Editing an antibody against ribosomal protein bL21

The target is large ribosomal subunit protein bL21 from Bacteria candidate phyla: MSKYAIIQLQGKQLRVSENDKVIVDRVETEPGKILEVSEVLLVVDGDQRQIGQPLVAGAKVSLKVESHGQGEKLRVFKYKSKSRYRRTQGHRQQQSTLTVAKIAA

The starting antibody Fv, with heavy (HC) and light (LC) chains each numbered sequentially: VH: EVQLVESGAEVKKPGSSVKVSCKASGYNFNDYSMHWVRQAPGQGLEWMGGIIPMADAAYYAQKFQGRVTITADESTSTAYMELSSLRSEDTAVYYCARRNFLKRSADDVWGQGTTVTVSS VL: QSALTQPASVSGSLGQSVTISCTGTSSDFGKYYYASWYQQHPGKAPNLMIYESTRASGVSNRFSGSKSGNTASLTISGLQAEDEADYYCSSSAVLTLGVFGGGTKLTVL

The predicted pose of the binder on its target:
């Protein structure tokens, strides 16, 4: 009988429950602040269902921004001139860690 | 291999009900909604309704509200559509189709269709 | 329930290009609604060809889709005999019921 929502964030649909941690592409909101999402597609709360048409009117999901960081490195091989070492160049995707603080419907 | 296999053709009398099944295989049933679309002879496609199985949340086109019941059984990966108070204009082919509700997608896999004929 | 508007029929010769239009209201193609195109041969279930501008898996690059304002378009280049079919557009949100166009019969001459 868990409460959860499906939201649209960054062009993707996410299933979220209160207190979940989610990792997404970096958001502009600063750590410690709330990112409020009004693009709510579905809310399930026990036996209650609210299906968006296309959005659930009046529903909001509050996401607390915990931190910004980088994901796992990707390896990219590059050759320099013949007088240099071969070197591995890492690339990290920018990410944010969010906690689902509240689902209000 | 992803498949949706519907139940066999039905011949029904006016005033009766029909229940069509749609058995899914080859994918995670919980990642998709199931929609029902019908097509009367010589006519276009018409959405009837759908279900999100993991939420047990069904929704219906206004035209069918009160006559259609859509359900799903996660344990058998099967969706059902029941249409009551049948009329001759309900003669049609009834399709099930899936949609990934966690992605921006359309109905990408369809059942083979179930012909329902309503005649007196 | 109102349908999206498509021409009843279009035709083209082998090797030509044709475009099938699909017009709705601002509420049919507003934010959060996605246009898609289905091909249906006689006696067969519909097959997804295009969602938004993306081709479905296995669909020839001769098929392309676009949307501008309240009109979605399906373009088929290099027409082949097997392209002769009915084509349906639809508009739907992720979870809600969509609407279909009335369908367009494509004849390849």
């Amino acid at each position: 009988m868990s409460k959860y929502a499906i939201i649209q964030l960054q062009g993707k649909q996410l299933r979220v429950s209160e207190n979940d941690k989610v990792i997404v592409d970096r958001v502009e909101t600063e750590p410690g602040k709330i990112l409020e999402v009004s693009e709510v597609l579905l809310v399930v709360d026990g036996d209650q269902r609210q299906i968006g048409q296309p959005l659930v009117a009046g529903a909001k999901v509050s996401l607390k921004v915990e931190s910004h960081g980088q994901g796992e490195k990707l390896r990219v091989f590059k050759y320099k001139s013949k007088s240099r070492y071969r070197r591995t160049q890492g690339h990290r995707q920018q990410q944010s860690t969010l906690t689902v603080a509240k689902i209000a419907a | 291999e992803v498949q949706l296999v519907e139940s066999g053709a039905e011949v029904k009398k006016p005033g009766s009900s029909v229940k069509v099944s749609c058995k899914a295989s080859g994918y995670n049933f919980n990642d998709y909604s199931m929609h029902w679309v019908r097509q009367a002879p010589g006519q276009g496609l018409e959405w009837m309704g759908g279900i999100i199985p993991m939420a047990d949340a069904a929704y219906y086109a206004q035209k069918f509200q009160g006559r259609v019941t859509i359900t799903a059984d996660e344990s058998t990966s099967t969706a059902y559509m029941e249409l009551s108070s049948l009329r001759s204009e309900d003669t049609a082919v009834y399709y099930c189709a899936r949609r990934n509700f966690l992605k921006r997608s359309a109905d990408d896999v369809w059942g083979q269709g179930t012909t329902v004929t309503v005649s007196s | 329930q109102s349908a999206l508007t498509q021409p009843a029929s279009v035709s083209g010769s082998l090797g030509q290009s044709v475009t099938i239009s699909c017009t709705g209201t601002s509420s049919d193609f507003g934010k959060y609604y996605y246009a898609s195109w289905y091909q249906q041969h006689p006696g067969k279930a519909p097959n997804l060809m295009i969602y938004e501008s993306t081709r479905a898996s296995g669909v020839s690059n001769r098929f392309s889709g676009s949307k501008s304002g309240n009109t979605a378009s399906l373009t088929i280049s290099g027409l082949q005999a097997e392209d002769e079919a009915d084509y349906y557009c639809s508009s739907s949100a992720v979870l809600t019921l969509g609407v279909f166009g009335g369908g367009t019969k494509l004849t390849v001459l």

Structures and outcomes alike are computational: a prediction, not an assay, gives each verdict.

What happens with HC p.Ala57Phe and LC p.Lys31His/p.Val94Thr? HC Ala57 rests against target Arg49 and Ile51, LC Lys31 forms a salt bridge with target Glu39, and LC Val94 meets target Gln13.

Result: Computed binding goes down, and the starting design remains the parent. The antibody cannot be placed reliably, so contacts cannot explain the loss.

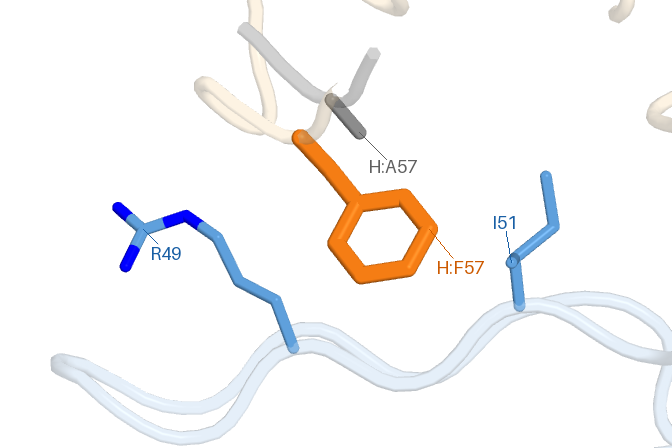
HC p.Ala57Phe beside target Arg49 and Ile51, with the old side chain gray, the new one orange and target residues blue. Each close-up shows one of several predicted models, with close polar atoms joined by dashes; only those that persist from model to model count as bonds in the text.

How does LC p.Tyr34Phe fare? This CDR-L1 tyrosine only grazes target Gln8.

Result: Computed binding is about unchanged, and the parent stays. Phenylalanine makes no lasting target contact, suggesting that the hydroxyl contributes little.

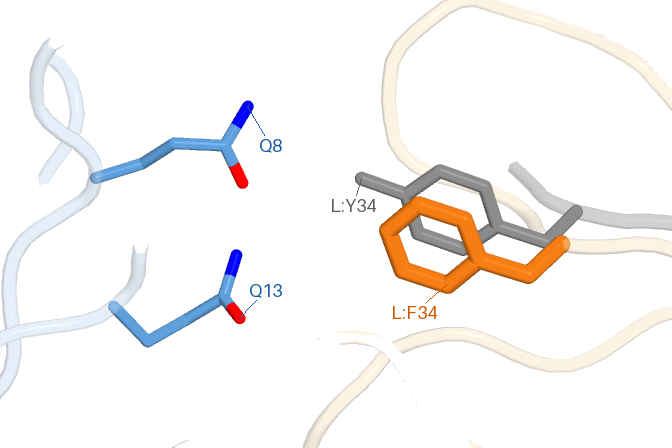
LC p.Tyr34Phe with target Gln8 and Gln13.

What about HC p.Leu102Met, in CDR-H3? The leucine brushes target Ile6 and Gln13.

Result: Predicted affinity holds roughly level, and the edit is not kept. Methionine also reaches target Leu14 and Arg15, but all its contacts are faint, probably too faint to matter.

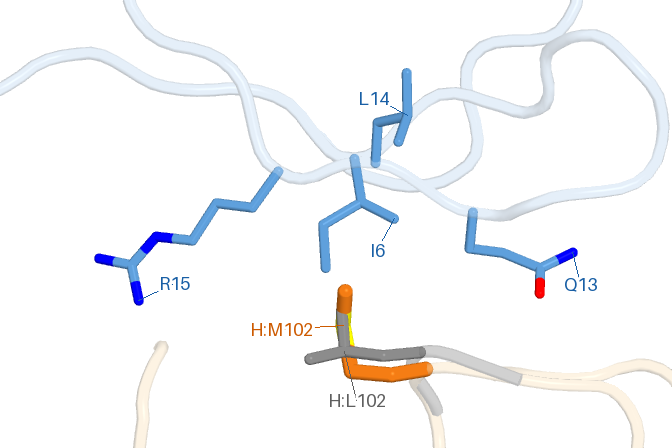
HC p.Leu102Met with target Ile6, Gln13, Leu14 and Arg15.

What does HC p.Ala57Val do? This CDR-H2 alanine lies against the target strand carrying Arg49 and Ile51.

Result: The edit is expected to help, and this design becomes the parent. Valine keeps both partners, while LC Thr96 gains contact with target Ile51. Two extra methyl groups probably fill the space beside the strand better.

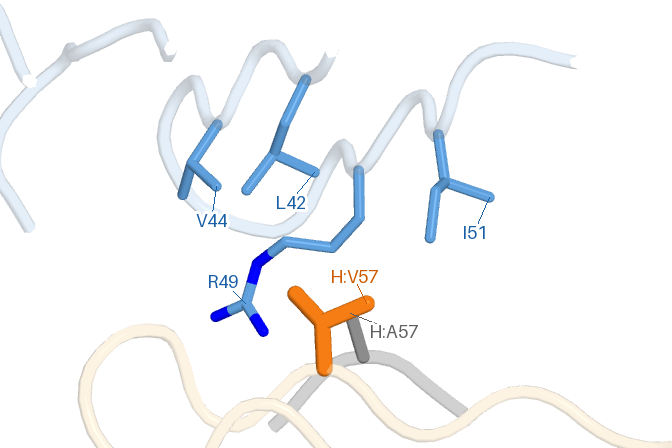
HC p.Ala57Val with target Leu42, Val44, Arg49 and Ile51.

What follows from HC p.Met54Gln/p.Lys103Asn with LC p.Tyr33Phe? HC Met54 leans on target Arg15, HC Lys103 skims target Gln13, and LC Tyr33 sits against target Pro54.

Result: The combination is predicted to diminish binding and is dropped. HC Gln54 hydrogen-bonds to Arg15, and the other two positions keep their contacts. A polar amide may suit this spot less well than methionine, though that edit is not isolated.

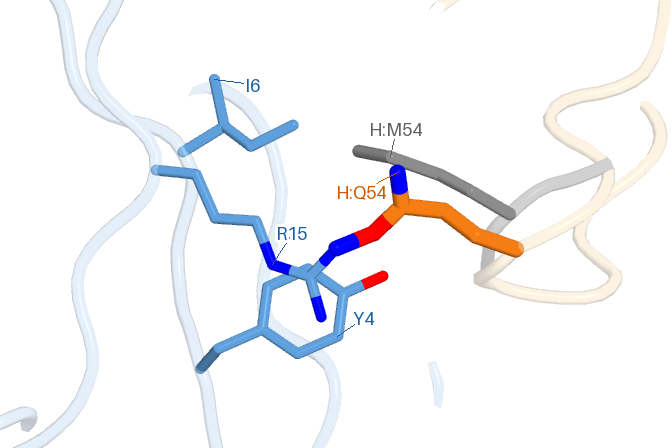
HC p.Met54Gln with target Tyr4, Ile6 and Arg15.

What comes of HC p.Ser33Ile/p.Arg99Gly with LC p.Ser53Thr? These residues lie in CDR-H1, CDR-H3 and CDR-L2 respectively, and none steadily touches the target.

Result: Computed binding goes up sharply, and all three edits pass into the new parent. They still make no steady contact, but HC Val57 now reaches target Leu42, LC Val94 target Leu41, and LC Leu95 target Gly52. The salt bridge from LC Lys31 and hydrogen bond from LC Tyr32 to target Glu39 disappear, as does LC Thr96's contact with target Ile51. The loops may settle into a closer nonpolar fit, but no single edit can be credited.

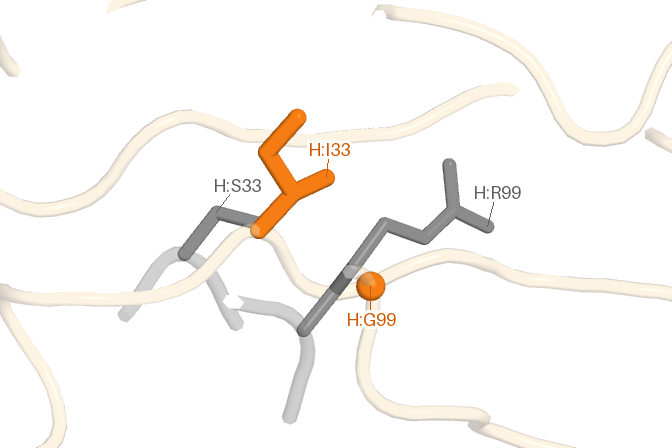
HC p.Ser33Ile/p.Arg99Gly, with no target residue near enough to draw.

How do HC p.Asp56Trp/p.Val57Phe and LC p.Tyr32Trp fare together? HC Asp56 grazes target Arg49, HC Val57 contacts target Leu42, Arg49 and Ile51, and LC Tyr32 lies against target loop residues Glu39, Pro54 and Leu55.

Result: They are expected to reduce affinity greatly, so the parent stands. No dependable binding arrangement emerges. Three enlarged side chains may crowd the interface.

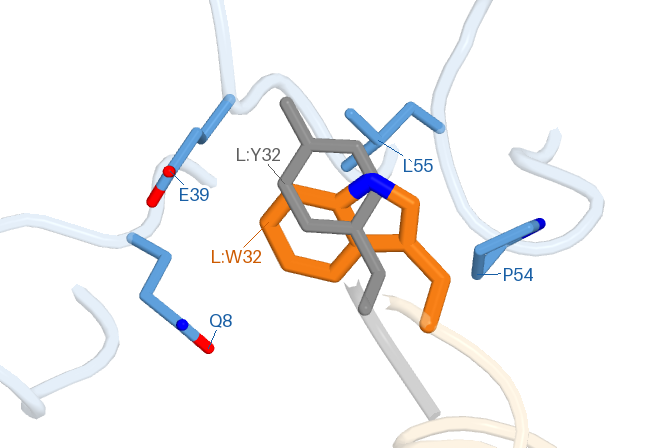
LC p.Tyr32Trp with target Gln8, Glu39, Pro54 and Leu55.

What is the effect of LC p.Val94Asn? This CDR-L3 valine nestles against target Gln13 and Leu41.

Result: Computed binding goes down steeply, and valine stays. The antibody's placement becomes uncertain. Asparagine is similar in size but polar, so burying it beside Leu41 is probably costly.

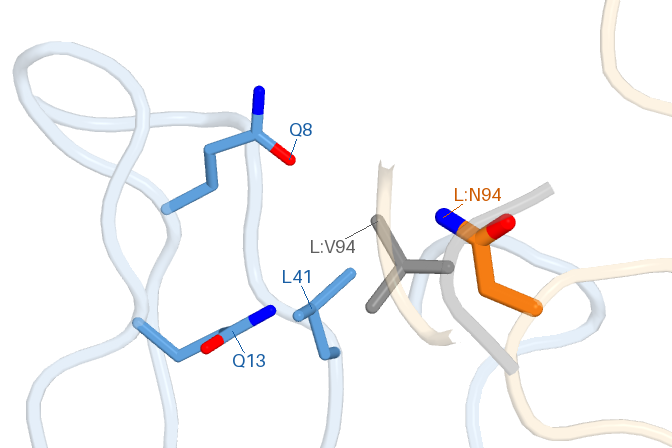
LC p.Val94Asn with target Gln8, Gln13 and Leu41.

And HC p.Phe101Ile? The CDR-H3 ring presses against target Ile6.

Result: This edit is expected to hurt considerably and is left behind. Isoleucine only brushes target Ile6 and Gln13. LC Tyr32 regains its hydrogen bond to target Glu39, but HC Met54, HC Leu102 and LC Leu95 lose packing against target Tyr4, Ile6 and Ile51 respectively. The ring appears to support the wider fit.

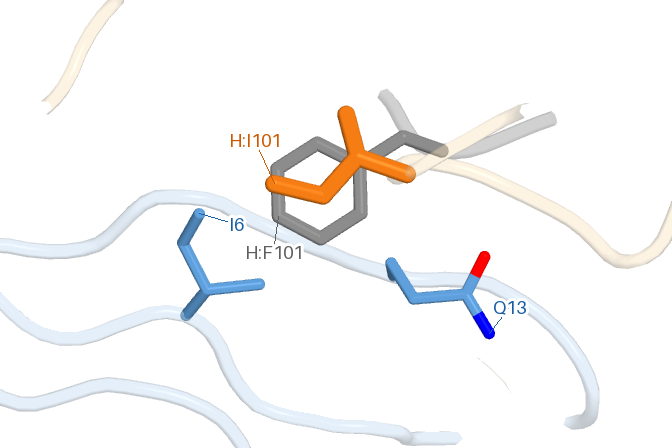
HC p.Phe101Ile with target Ile6 and Gln13.

What does LC p.Ser92Asp/p.Val94Gly/p.Leu95Ile do? Within CDR-L3, Ser92 has no regular target partner, Val94 meets target Gln13 and Leu41, and Leu95 meets target Leu41, Ile51 and Gly52.

Result: It is predicted to diminish binding strongly, and the parent is retained. LC Asp92 and Gly94 make no lasting contact, LC Ile95 misses Gly52, and HC Leu102 loses packing against target Ile6 and Gln13. Reduced nonpolar contact is a plausible cause.

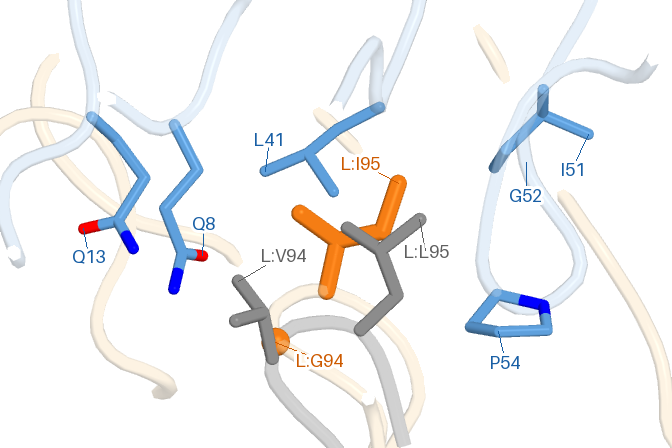
LC p.Val94Gly/p.Leu95Ile with target residues including Gln13, Leu41, Ile51 and Gly52.

How about HC p.Phe101Tyr with LC p.Tyr32Phe/p.Leu95Val? HC Phe101 touches target Ile6; LC Tyr32, target Glu39, Pro54 and Leu55; and LC Leu95, target Leu41, Ile51 and Gly52.

Result: Computed binding goes far down, and none of the edits is kept. Each is chemically modest, yet together they leave no trustworthy model of the complex, so the cause is unresolved.

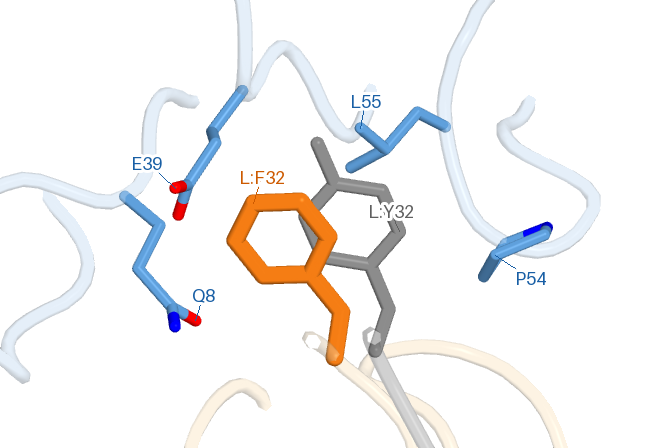
LC p.Tyr32Phe overlaid on the parent's pose, with target Gln8, Glu39, Pro54 and Leu55.

What happens with HC p.Val57Ala/p.Asp108Glu and LC p.Thr54Asn? HC Val57 contacts target Leu42, Arg49 and Ile51, while the other two, in CDR-H3 and CDR-L2, lack steady target contacts.

Result: The set is expected to reduce affinity substantially and is discarded. The binding geometry is uncertain. The loss fits the earlier preference for valine over alanine, although the other edits may contribute.

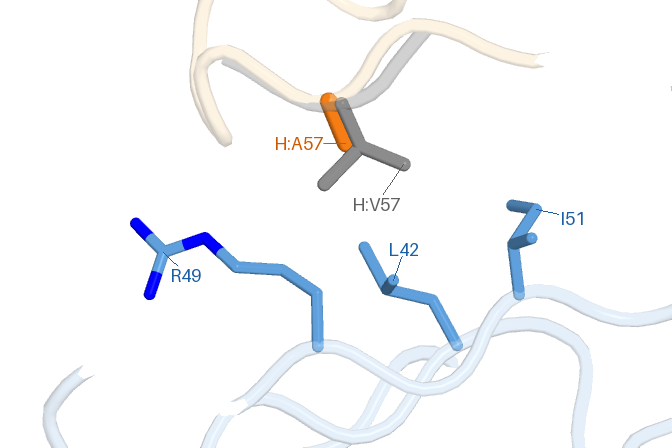
HC p.Val57Ala overlaid on the parent's pose, with target Leu42, Arg49 and Ile51.

What if hydroxyls are added and removed, through HC p.Val57Thr/p.Phe101Tyr and LC p.Tyr33Phe? The valine touches target Leu42, Arg49 and Ile51, the phenylalanine target Ile6, and the tyrosine target Pro54.

Result: The parent stays, as computed binding goes down sharply. HC Thr57 hydrogen-bonds to Arg49 but loses Leu42, and both rings keep their partners. The polar links to target Glu39 return, while HC Leu102 loses packing against target Gln13, and LC Leu95 against target Gly52. Polar bonds seem a poor exchange for close packing here.

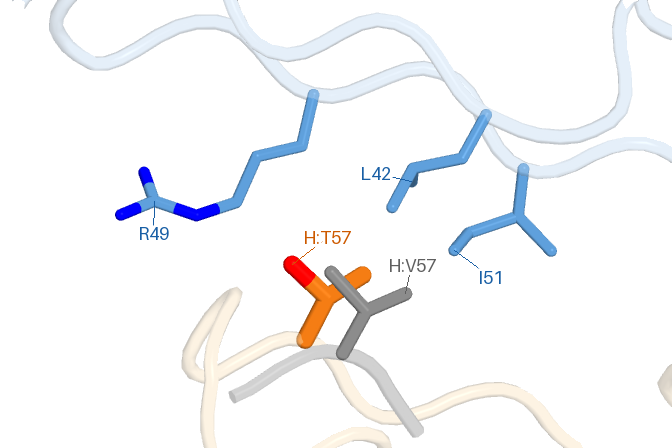
HC p.Val57Thr with target Leu42, Arg49 and Ile51.

How does LC p.Leu95Lys fare? The leucine sits among target Leu41, Ile51 and Gly52.

Result: Lysine is expected to hurt badly and is not adopted. It finds no steady target contact, and the antibody shifts: HC Ala55 loses its backbone hydrogen bond to target Arg49, HC Val57 leaves target Leu42, and HC Met54 trades target Tyr4 for Gln13. The leucine's nonpolar patch probably cannot accommodate a charge.

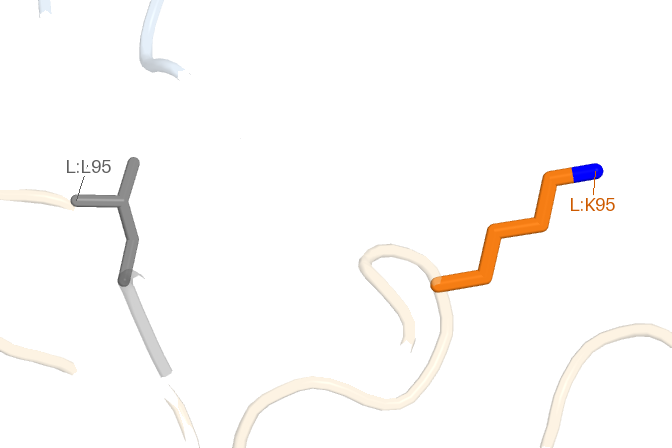
LC p.Leu95Lys with the parent overlaid on the new pose and no target residue near enough to draw.

What comes of HC p.Met54Phe/p.Ala55Ser with LC p.Val94Tyr? HC Met54 spans target Tyr4, Ile6 and Arg15, HC Ala55's backbone bonds to target Arg49, and LC Val94 meets target Gln13 and Leu41.

Result: These edits are predicted to diminish binding greatly and are set aside. Without a reliable complex to inspect, crowding by the two new rings is only a guess.

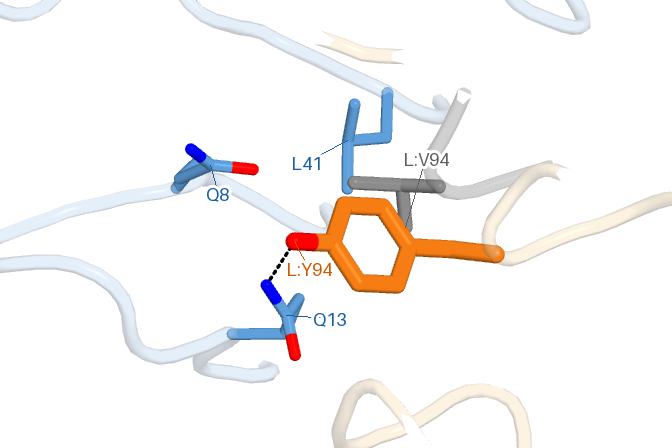
LC p.Val94Tyr with target Gln8, Gln13 and Leu41.

What does HC p.Met54Tyr do alone? This CDR-H2 methionine lies across target strand residues Tyr4, Ile6 and Arg15.

Result: Computed binding goes down a long way, and methionine stays. Tyrosine retains only Arg15. Its broad, rigid ring probably fits this surface poorly.

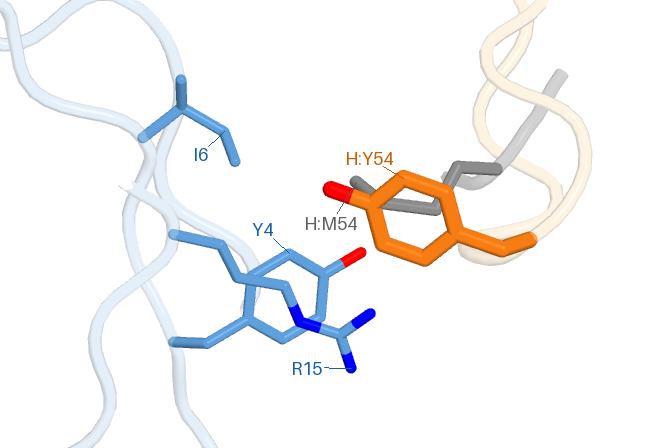
HC p.Met54Tyr with target Tyr4, Ile6 and Arg15.

And HC p.Met54Leu, replacing the same methionine against target Tyr4, Ile6 and Arg15?

Result: Predicted affinity stays about the same, and the parent is kept. Leucine only skims Tyr4 and Arg15, and HC Val57 loses target Leu42. Since these losses are tolerated, tyrosine's penalty may stem more from bulk or polarity than from missing contacts.

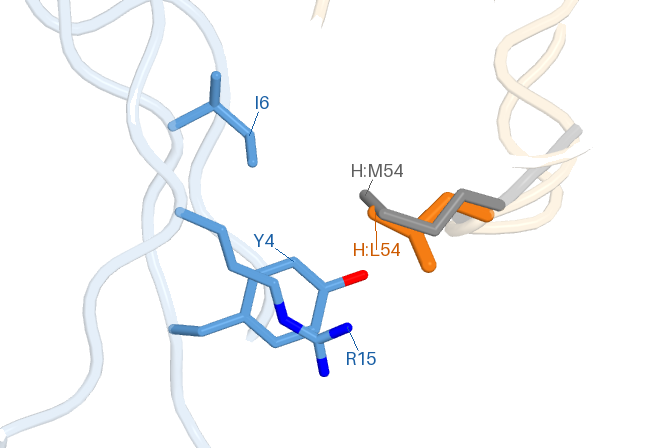
HC p.Met54Leu with target Tyr4, Ile6 and Arg15.

What follows from HC p.Leu102Tyr/p.Arg104Leu with LC p.Tyr33Met? In this parent, HC Leu102 rests against target Ile6 and Gln13, HC Arg104 grazes that glutamine, and LC Tyr33 meets target Pro54.

Result: The trio is expected to reduce affinity steeply and is dropped. HC Tyr102 only brushes target Gln13 and Arg15, HC Leu104 skims target Gly11 and Gln13, and LC Met33 keeps Pro54. HC Met54 loses target Tyr4, and HC Val57 loses target Leu42. The new ring may unsettle the heavy chain's fit, though its effect is not isolated.

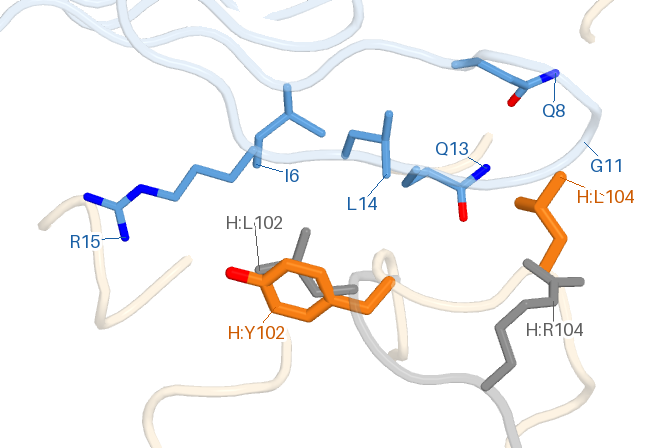
HC p.Leu102Tyr/p.Arg104Leu with target residues including Ile6, Gly11, Gln13 and Arg15.

The best design overall carries HC p.Ser33Ile/p.Ala57Val/p.Arg99Gly and LC p.Ser53Thr. Together they are predicted to boost binding far beyond the start, with an interface modelled at moderate confidence.

Its sequence: VH: EVQLVESGAEVKKPGSSVKVSCKASGYNFNDYIMHWVRQAPGQGLEWMGGIIPMADVAYYAQKFQGRVTITADESTSTAYMELSSLRSEDTAVYYCARGNFLKRSADDVWGQGTTVTVSS VL: QSALTQPASVSGSLGQSVTISCTGTSSDFGKYYYASWYQQHPGKAPNLMIYETTRASGVSNRFSGSKSGNTASLTISGLQAEDEADYYCSSSAVLTLGVFGGGTKLTVL

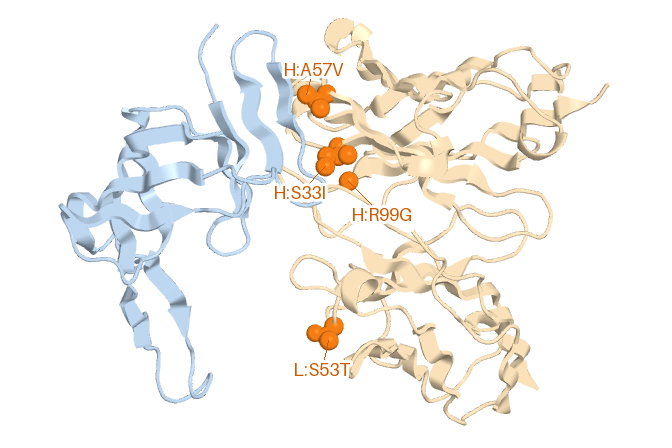
The final complex, with the target pale blue, the antibody pale orange and side chains that differ from the start as orange spheres.

The predictions favor closely fitting nonpolar side chains against this target's strands. Single edits support valine at HC 57 against target Leu42, Arg49 and Ile51, phenylalanine at HC 101 against target Ile6, and valine at LC 94 and leucine at LC 95 around target Leu41. HC 54 accepts methionine or leucine. The modelled interface also uses HC Ala55's backbone, HC Tyr59 against target Ile51, HC Leu102, and LC Tyr32 and Tyr33 around target Pro54, though their requirements are less certain. Loop residues outside direct contact can matter too.

The predictions disfavor a polar side chain at LC 94, a charge at LC 95, a bulky ring at HC 54 and loss of the ring at HC 101. Phenylalanine at HC 57 is suspect, but appears only in combinations. Where designs trade packing for hydrogen bonds or a salt bridge, the predictions favor keeping the packing.